The target was a bacterial DUF433 domain-containing protein.

Target sequence: MNAPQPPVVTSSPDILGGTAVFAGTRVPVQTLMEYLEGGETIDDFLEGFPTVTREQVVAYLHANQQG

Starting antibody Fv, with heavy (H:) and light (L:) chains each numbered sequentially: VH: EVQLVESGGGLVQPGGSLRLSCAASGFTFSGALMNWVRQAPGKGLEWVGEIISEDDYYTTHYAESVKGRFTISRDDSKNSLYLQMNSLKTEDTAVYYCARLVMFGGGDPDYPEKMSPWGQGTTVTVSS VL: DIVMTQTPLSLSVTPGQPASISCKSSQSLRFLDNINTLNWVLQKPGQSPQRLIYEASNRASGVPDRFSGSGSGTDFTLKISRVEAEDVGVYYCMQLRDLITFGQGTKLEIK

Co-folded model of the target and the binder:
């Protein structure tokens, strides 16, 4: 990439001791995975976590594909 | 010693502006997720908003009641947190606290990075 | 936003007697399996708030063991086994799951 991309994932020691979160939020990326594994939809997740955007969810899931 | 000290409160007319400051010491301020919380006279605590660290481009979030009128900023070189309040309303009358509100995932709460300090508050009165 | 509902809103307790405060959230506060993103905060008269309980059940440093928190998901309880005069103040539950919100507060007084 010729220009920096904003990170999808960040961490803060103030949020569960540095667990990985969606950038700009307090929301752990693992919480999305737990919702999906429990049969919830992306729309259900976004309703419950209003600081997370659909674009961030899609970007995270895309980055989590086989590398 | 971990400490937060607010300043800048005062009396202001509706529609006016005021800027609050919070000086931090005793912990690594630049990595901290900082918050403003307010308390109207005789009422409970109400979260105003937050600002995240530089690694997250100082992203801010606000309560709906203040969105568009209040702006949170920070200056890590001065260990300082700010709240710019514009278009003030009488319902913004409150004591304003700065706070580090830590969501702990276990571990020893005695480390400064795991403490959750509140300042002493600064009073804002919005009155005609 | 997650609505936090406390009951009762006011308690008057004889010294030495127990006290119990309920906090209910409109959505589950459970994170990462076992973590509940719920803190209890005490504001003593004329003082700033201070953290009392974190992750629903863990006492903050310096908090006496007569304070205990319990609960999971949407239903949480703060108990004081024997109320002392220094315990007067307003108790708030606070969720930190997303976009922080507080309960209404429960005022504890000594009678």
């Amino acid at each position: 990439m010729n220009a920096p991309q904003p990170p999808v994932v960040t961490s803060s020691p103030d949020i569960l001791g540095g667990t990985a979160v969606f950038a700009g939020t307090r929301v752990p990326v693992q919480t999305l995975m737990e919702y999906l594994e429990g049969g919830e939809t992306i729309d259900d997740f976004l309703e419950g976590f209003p600081t997370v955007t659909r674009e961030q969810v899609v970007a995270y899931l895309h980055a989590n594909q086989q590398g | 010693e971990v400490q937060l000290v607010e300043s800048g409160g005062g009396l202001v007319q509706p529609g006016g502006s005021l800027r609050l400051s919070c000086a931090a010491s005793g912990f690594t301020f630049s990595g901290a997720l900082m918050n403003w919380v307010r308390q109207a006279p005789g009422k409970g605590l109400e979260w105003v908003g937050e600002i995240i660290s530089e690694d997250d481009y100082y992203t801010t979030h606000y309560a709906e009641s203040v969105k568009g009128r209040f702006t949170i900023s920070r200056d890590d070189s001065k260990n300082s947190l700010y709240l710019q309040m514009n278009s003030l309303k009488t319902e913004d009358t409150a004591v304003y606290y700065c706070a580090r509100l830590v969501m702990f995932g276990g571990g020893d709460p005695d480390y400064p990075e795991k403490m959750s300090p509140w300042g002493q508050g600064t009073t804002v009165t919005v009155s005609s | 936003d997650i609505v936090m509902t406390q009951t009762p809103l006011s308690l008057s307790v004889t010294p030495g007697q127990p006290a119990s405060i309920s906090c209910k959230s409109s959505q589950s506060l459970r994170f990462l399996d076992n973590i509940n993103t719920l803190n209890w905060v005490l504001q003593k008269p004329g003082q700033s708030p201070q953290r009392l309980i974190y992750e629903a059940s863990n006492r903050a440093s310096g908090v006496p063991d007569r304070f205990s928190g319990s609960g999971s998901g949407t239903d949480f309880t703060l108990k004081i086994s024997r109320v002392e005069a220094e315990d007067v103040g307003v108790y708030y539950c606070m969720q930190l799951r997303d976009l922080i919100t507080f309960g209404q507060g429960t005022k504890l007084e000594i009678k």

All structures and binding effects described here were predicted computationally, and none was measured in an experiment.

The first candidate changed H:methionine 103 to tyrosine and left predicted affinity about the same. In CDR-H3, H:Met103 had formed backbone-to-backbone hydrogen bonds with target Asp14 and Leu16. Tyrosine lost these but still touched Leu16, and it lay against target Arg26 and hydrogen-bonded to its backbone. Gains and losses may have cancelled, and the starting design remained the running best.

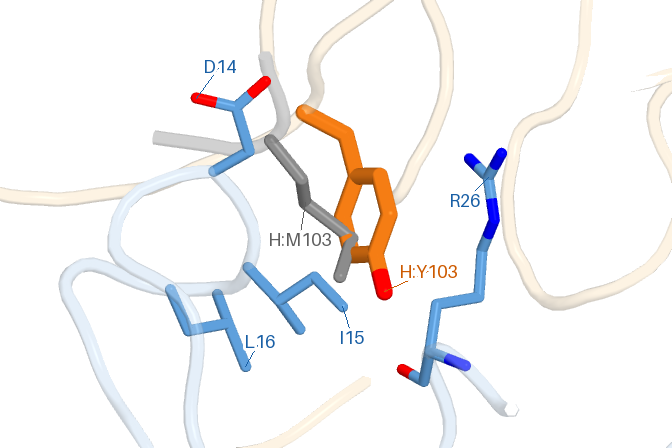
H:methionine 103 to tyrosine, with the old side chain gray, the new one orange, and target Asp14, Ile15, Leu16 and Arg26 blue. Throughout, dashed lines are the polar contacts of just the one model drawn; the text goes by what most predictions agree on, which may be fewer bonds.

The next candidate combined H:leucine 33 to phenylalanine with H:isoleucine 52 to phenylalanine, and predicted binding was much stronger. In CDR-H1, H:Phe33 kept the contacts with target Asp14 and Ile15 while exchanging Arg26 for Ser12. In CDR-H2, H:Phe52 covered target Gly24 and Thr25, where isoleucine had reached only Gly24. This comparison could not apportion the benefit, and both replacements entered the running best.

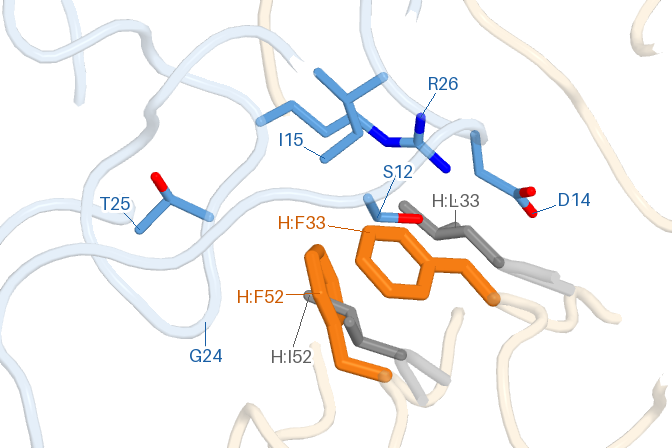
H:leucine 33 to phenylalanine and H:isoleucine 52 to phenylalanine, with target Ser12, Asp14, Ile15 and Gly24 to Arg26.

Pairing H:phenylalanine 52 to arginine with L:arginine 97 to leucine made predicted affinity fall sharply. H:Phe52 had rested on target Gly24 and Thr25, while L:Arg97 in CDR-L3 had touched target Phe49 and hydrogen-bonded to the Gly48 backbone. The new complex could not be modelled reliably, so its contacts offered no explanation, and the pair was dropped.

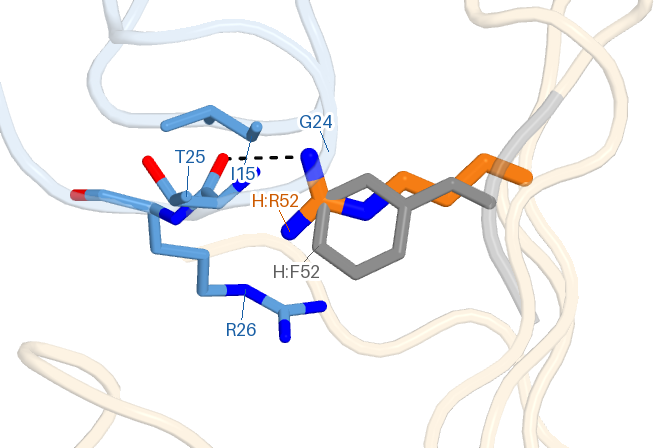
H:phenylalanine 52 to arginine, with target Ile15, Gly24, Thr25 and Arg26.

Together, H:glycine 31 to threonine and H:aspartate 56 to serine were predicted to destabilize the complex. H:Asp56 in CDR-H2 had hydrogen-bonded to target Thr10 and the Gly24 backbone, whereas the shorter serine only grazed Ser11 and Ser12. The CDR-H1 position stayed peripheral as either glycine or threonine. The lost hydrogen bonds were a plausible cause, although the two effects were not separated. Neither replacement was kept.

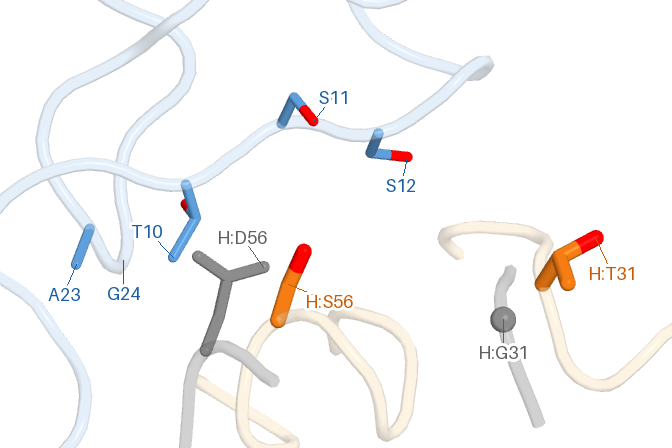
H:aspartate 56 to serine and H:glycine 31 to threonine, with target Thr10, Ser11, Ser12 and Gly24.

Predicted binding was weaker with H:threonine 59 to proline, which was set aside. Both residues touched target Gly24 from CDR-H2, but with proline, H:Asp56 lost its hold on Gly24 and H:Met103 lost its backbone bond to target Leu16. Proline restricts the backbone and lacks an amide hydrogen, so it may have distorted the loop that positioned H:Asp56.

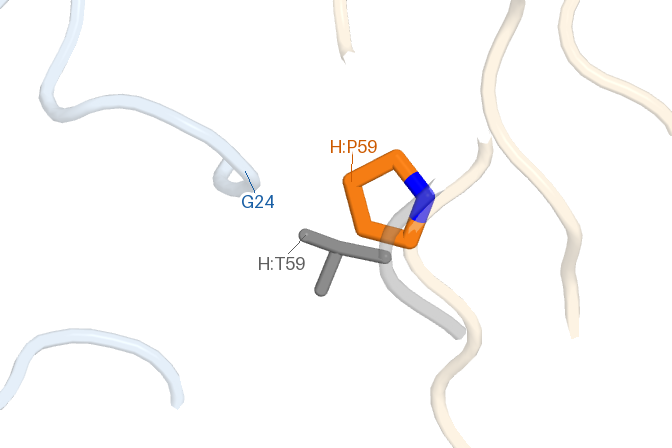
H:threonine 59 to proline beside target Gly24.

Changing H:methionine 103 to arginine was predicted to be very harmful. The backbone bonds to target Asp14 and Leu16 disappeared, along with this residue's nonpolar contacts with Ile15 and Leu16. Arginine instead lay against target Arg26, bringing two positive charges together, and H:Asp56 lost its bond to target Gly24. Repulsion probably compounded the loss of backbone pairing, and methionine was retained.

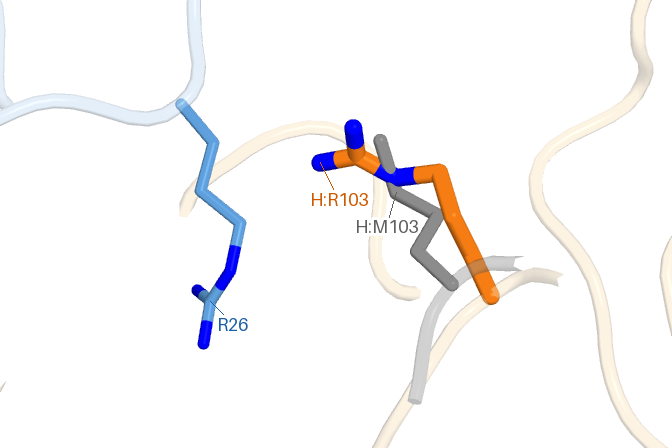
H:methionine 103 to arginine near target Arg26, with the old binder superimposed on the new pose.

With H:methionine 103 to tryptophan, predicted affinity fell and the running best was unchanged. Of methionine's contacts, tryptophan preserved only the packing against target Leu16, and H:Asp56 again let go of target Gly24. Unlike tyrosine, this larger ring made no hydrogen bond to target Arg26, which may explain why the two aromatic residues fared differently.

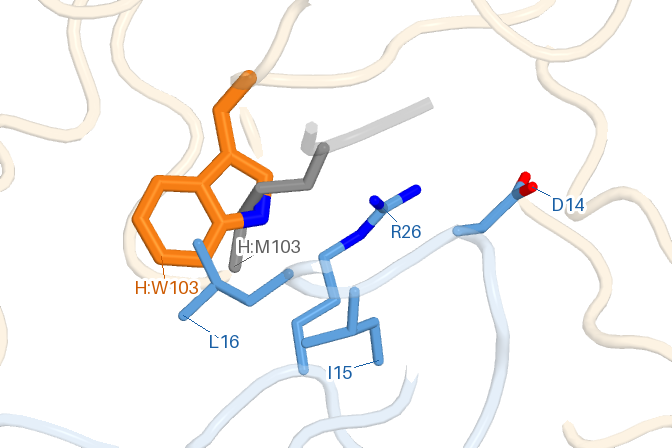
H:methionine 103 to tryptophan, with target Asp14, Ile15, Leu16 and Arg26.

The candidate carrying H:aspartate 56 to valine had much weaker predicted binding and was discarded. Valine touched target Ser12 in place of Thr10 and Gly24, and its nonpolar side chain could reproduce neither of aspartate's hydrogen bonds. The disturbance appeared to spread to CDR-H3, where H:Val102 lost its contact with target Asp14 and H:Met103 lost its backbone bond to the same residue.

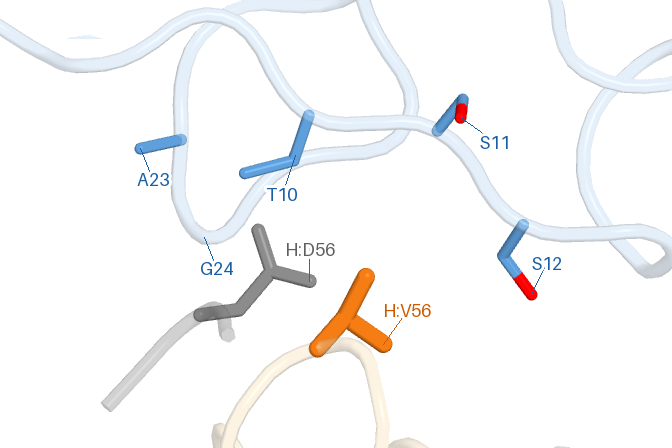
H:aspartate 56 to valine, with target Thr10, Ser11, Ser12, Ala23 and Gly24.

On its own, L:arginine 97 to leucine was predicted to destabilize the complex. Leucine still met target Phe49 but could not supply arginine's hydrogen bond to the Gly48 backbone. L:Gln27 bonded to that backbone instead, apparently without making up the difference, while L:Phe31 lost target Phe49 and H:Asp56 lost target Gly24. Arginine stayed in the running best.

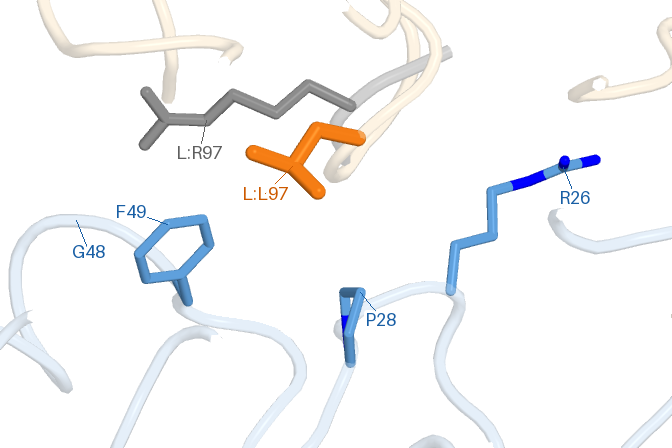
L:arginine 97 to leucine, with target Arg26, Pro28, Gly48 and Phe49.

Predicted affinity fell on changing H:aspartate 56 to tyrosine. The ring settled against target Ile15 and gave up the hydrogen bonds to Thr10 and Gly24. Surrounding contacts shifted as well, with H:Tyr57 leaving target Pro7. Alongside the serine and valine candidates, this suggested that the site suited a compact carboxylate able to accept two hydrogen bonds. Aspartate was kept.

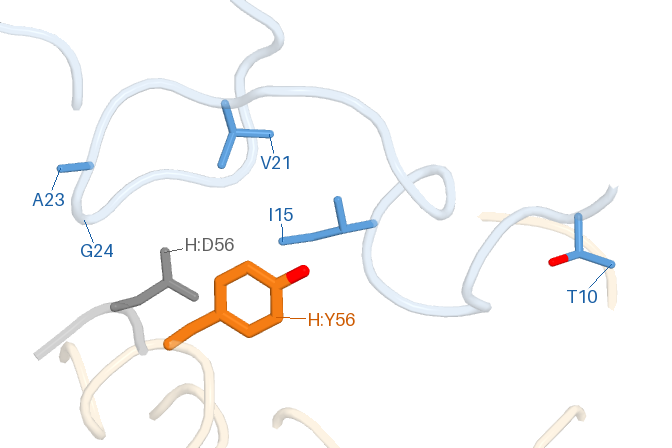
H:aspartate 56 to tyrosine, with target Thr10, Ile15, Val21, Ala23 and Gly24.

In CDR-H3, H:glycine 105 to proline was predicted to be harmless, though it offered no advantage and was not adopted. Glycine had only brushed target Leu16 and Gly17, and proline made no consistent contact with the target. The position seemed to contribute little directly and to tolerate a stiffer backbone.

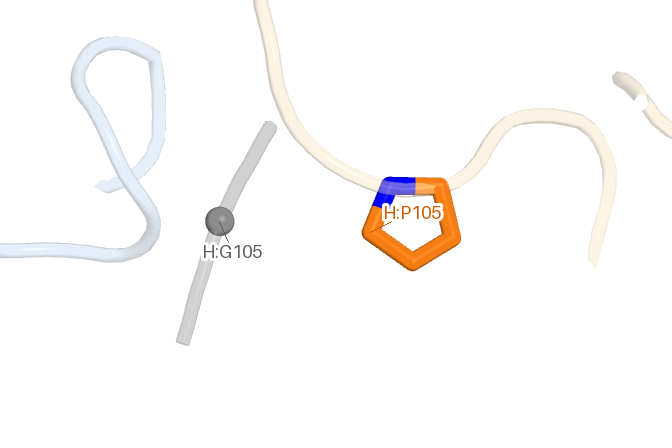
H:glycine 105 to proline, with the old binder superimposed on the new pose and no target residue near enough to draw.

Changing L:leucine 32 to phenylalanine made little difference to predicted binding. In CDR-L1, leucine had contacted target Thr19, Pro28 and Gln30, and the ring kept these neighbours while extending to Glu34. An aromatic surface beside a charged side chain may have offered little net benefit. The running best stood.

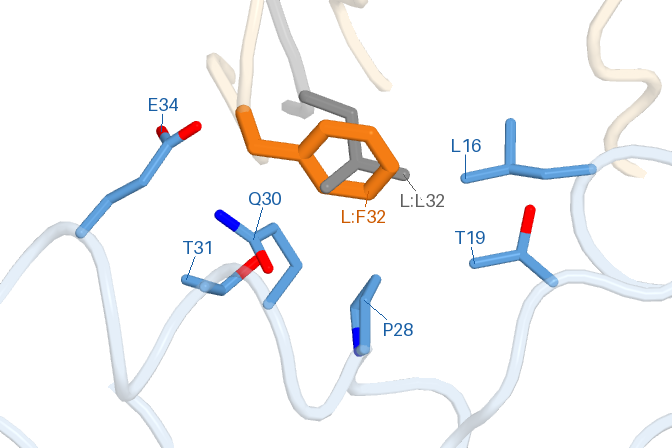
L:leucine 32 to phenylalanine, with target Thr19, Pro28, Gln30, Thr31 and Glu34.

Returning H:phenylalanine 33 to leucine was predicted to be helpful, and this candidate became the running best. Leucine maintained the backbone hydrogen bond to target Asp14 and the packing with Asp14 and Ile15, while trading Ser12 for Arg26. The smaller side chain perhaps fitted better beside that arginine. Because H:Phe52 was now the only difference from the start, the earlier paired gain could be assigned to it.

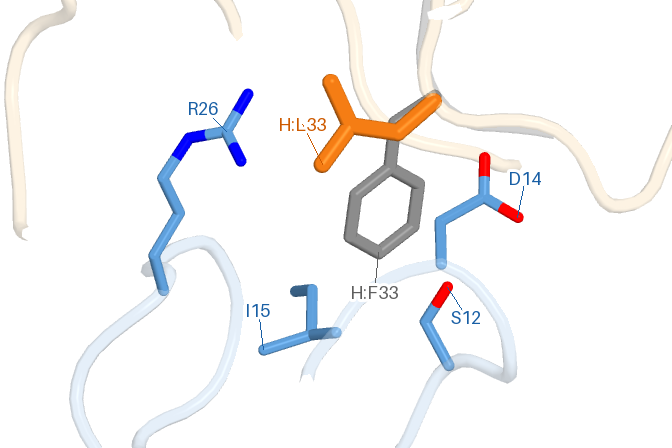
H:phenylalanine 33 to leucine, with target Ser12, Asp14, Ile15 and Arg26.

The replacement H:leucine 101 to tyrosine weakened predicted binding and was not retained. This CDR-H3 residue had only marginal contact with target Arg26 as leucine, and with Asp14 and Arg26 as tyrosine, so its direct contacts explained little. H:Leu33 lost its packing against target Asp14, hinting that the added bulk disturbed nearby residues.

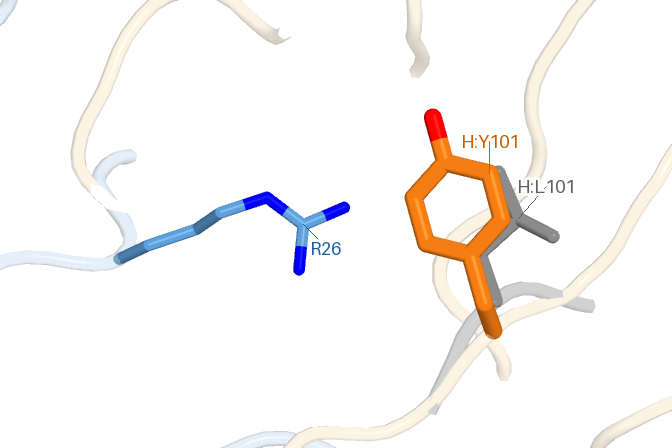
H:leucine 101 to tyrosine beside target Arg26.

A candidate joining H:methionine 103 to isoleucine with L:leucine 99 to tyrosine had lower predicted affinity. Isoleucine preserved the backbone bonds to target Asp14 and Leu16 but no longer reached Ile15. In CDR-L3, tyrosine added target Pro50 to the existing Thr51 contact, while elsewhere H:Leu33 lost its packing with target Asp14. The decline could not be assigned to either replacement, and both were dropped.

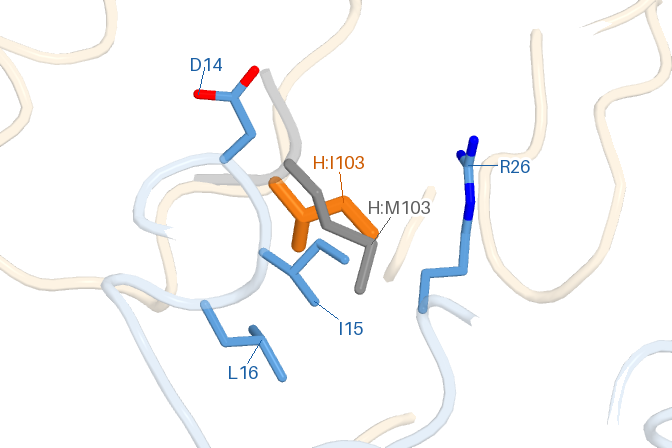
H:methionine 103 to isoleucine, with target Asp14, Ile15, Leu16 and Arg26.

Tested alone, H:phenylalanine 52 to arginine was predicted to destabilize the complex severely. Arginine still lay on target Gly24 and Thr25 and even hydrogen-bonded to their backbones, but its charge came close to target Arg26. Repulsion and the cost of partly burying a charge probably outweighed the new bonds. Phenylalanine remained in place.

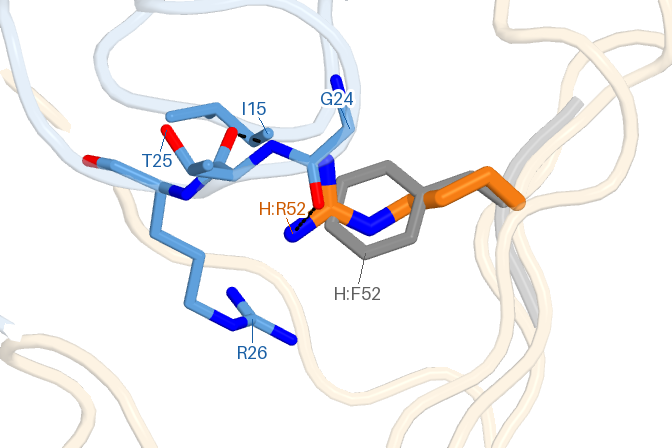
H:phenylalanine 52 to arginine as a single replacement, with target Ile15, Gly24, Thr25 and Arg26.

With L:leucine 32 to proline, predicted affinity rose, giving a new running best. Leucine had touched target Pro28 and Gln30, and proline added the helical residues Thr31 and Glu34, although L:Phe31 lost target Leu16. Phenylalanine had also reached Glu34 without benefit, so the gain more plausibly came from the fit against Thr31 or from a more rigid CDR-L1.

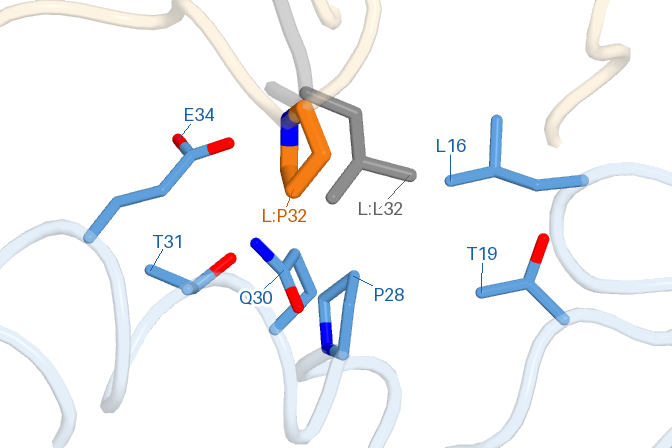
L:leucine 32 to proline, with target Leu16, Pro28, Gln30, Thr31 and Glu34.

The best design overall differed from the start by H:isoleucine 52 to phenylalanine and L:leucine 32 to proline. Its predicted binding was much stronger than that of the starting design, and its interface was modelled with confidence.

Final sequence: VH: EVQLVESGGGLVQPGGSLRLSCAASGFTFSGALMNWVRQAPGKGLEWVGEIFSEDDYYTTHYAESVKGRFTISRDDSKNSLYLQMNSLKTEDTAVYYCARLVMFGGGDPDYPEKMSPWGQGTTVTVSS VL: DIVMTQTPLSLSVTPGQPASISCKSSQSLRFPDNINTLNWVLQKPGQSPQRLIYEASNRASGVPDRFSGSGSGTDFTLKISRVEAEDVGVYYCMQLRDLITFGQGTKLEIK

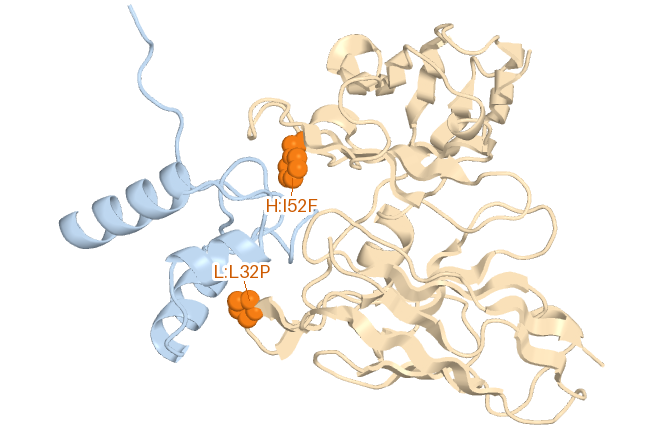
The whole final complex, with the target pale blue, the binder pale orange and side chains that differ from the start as orange spheres.

Taken together, the predictions favored a heavy chain that held the target loops around Asp14 and Arg26 through complementary charges, backbone hydrogen bonds and close packing. H:Arg100 formed a salt bridge with target Asp14, as did H:Glu50 with target Arg26, although neither was varied. The preferred side chains were an aromatic ring at H:52 over target Gly24 and Thr25, aspartate at H:56 to bridge Thr10 and Gly24, and leucine at H:33. At H:103, flexible methionine combined backbone pairing with packing against target Ile15 and Leu16, and tyrosine did about as well. In the light chain, the predictions favored compact proline at L:32 against the target helix and hydrogen-bonding arginine at L:97 beside target Gly48.

The predictions argued strongly against positive charge at H:52 or H:103, next to target Arg26, and against giving up the hydrogen bonds of H:Asp56. They also disfavored proline at H:59, tyrosine at H:101 and tryptophan at H:103.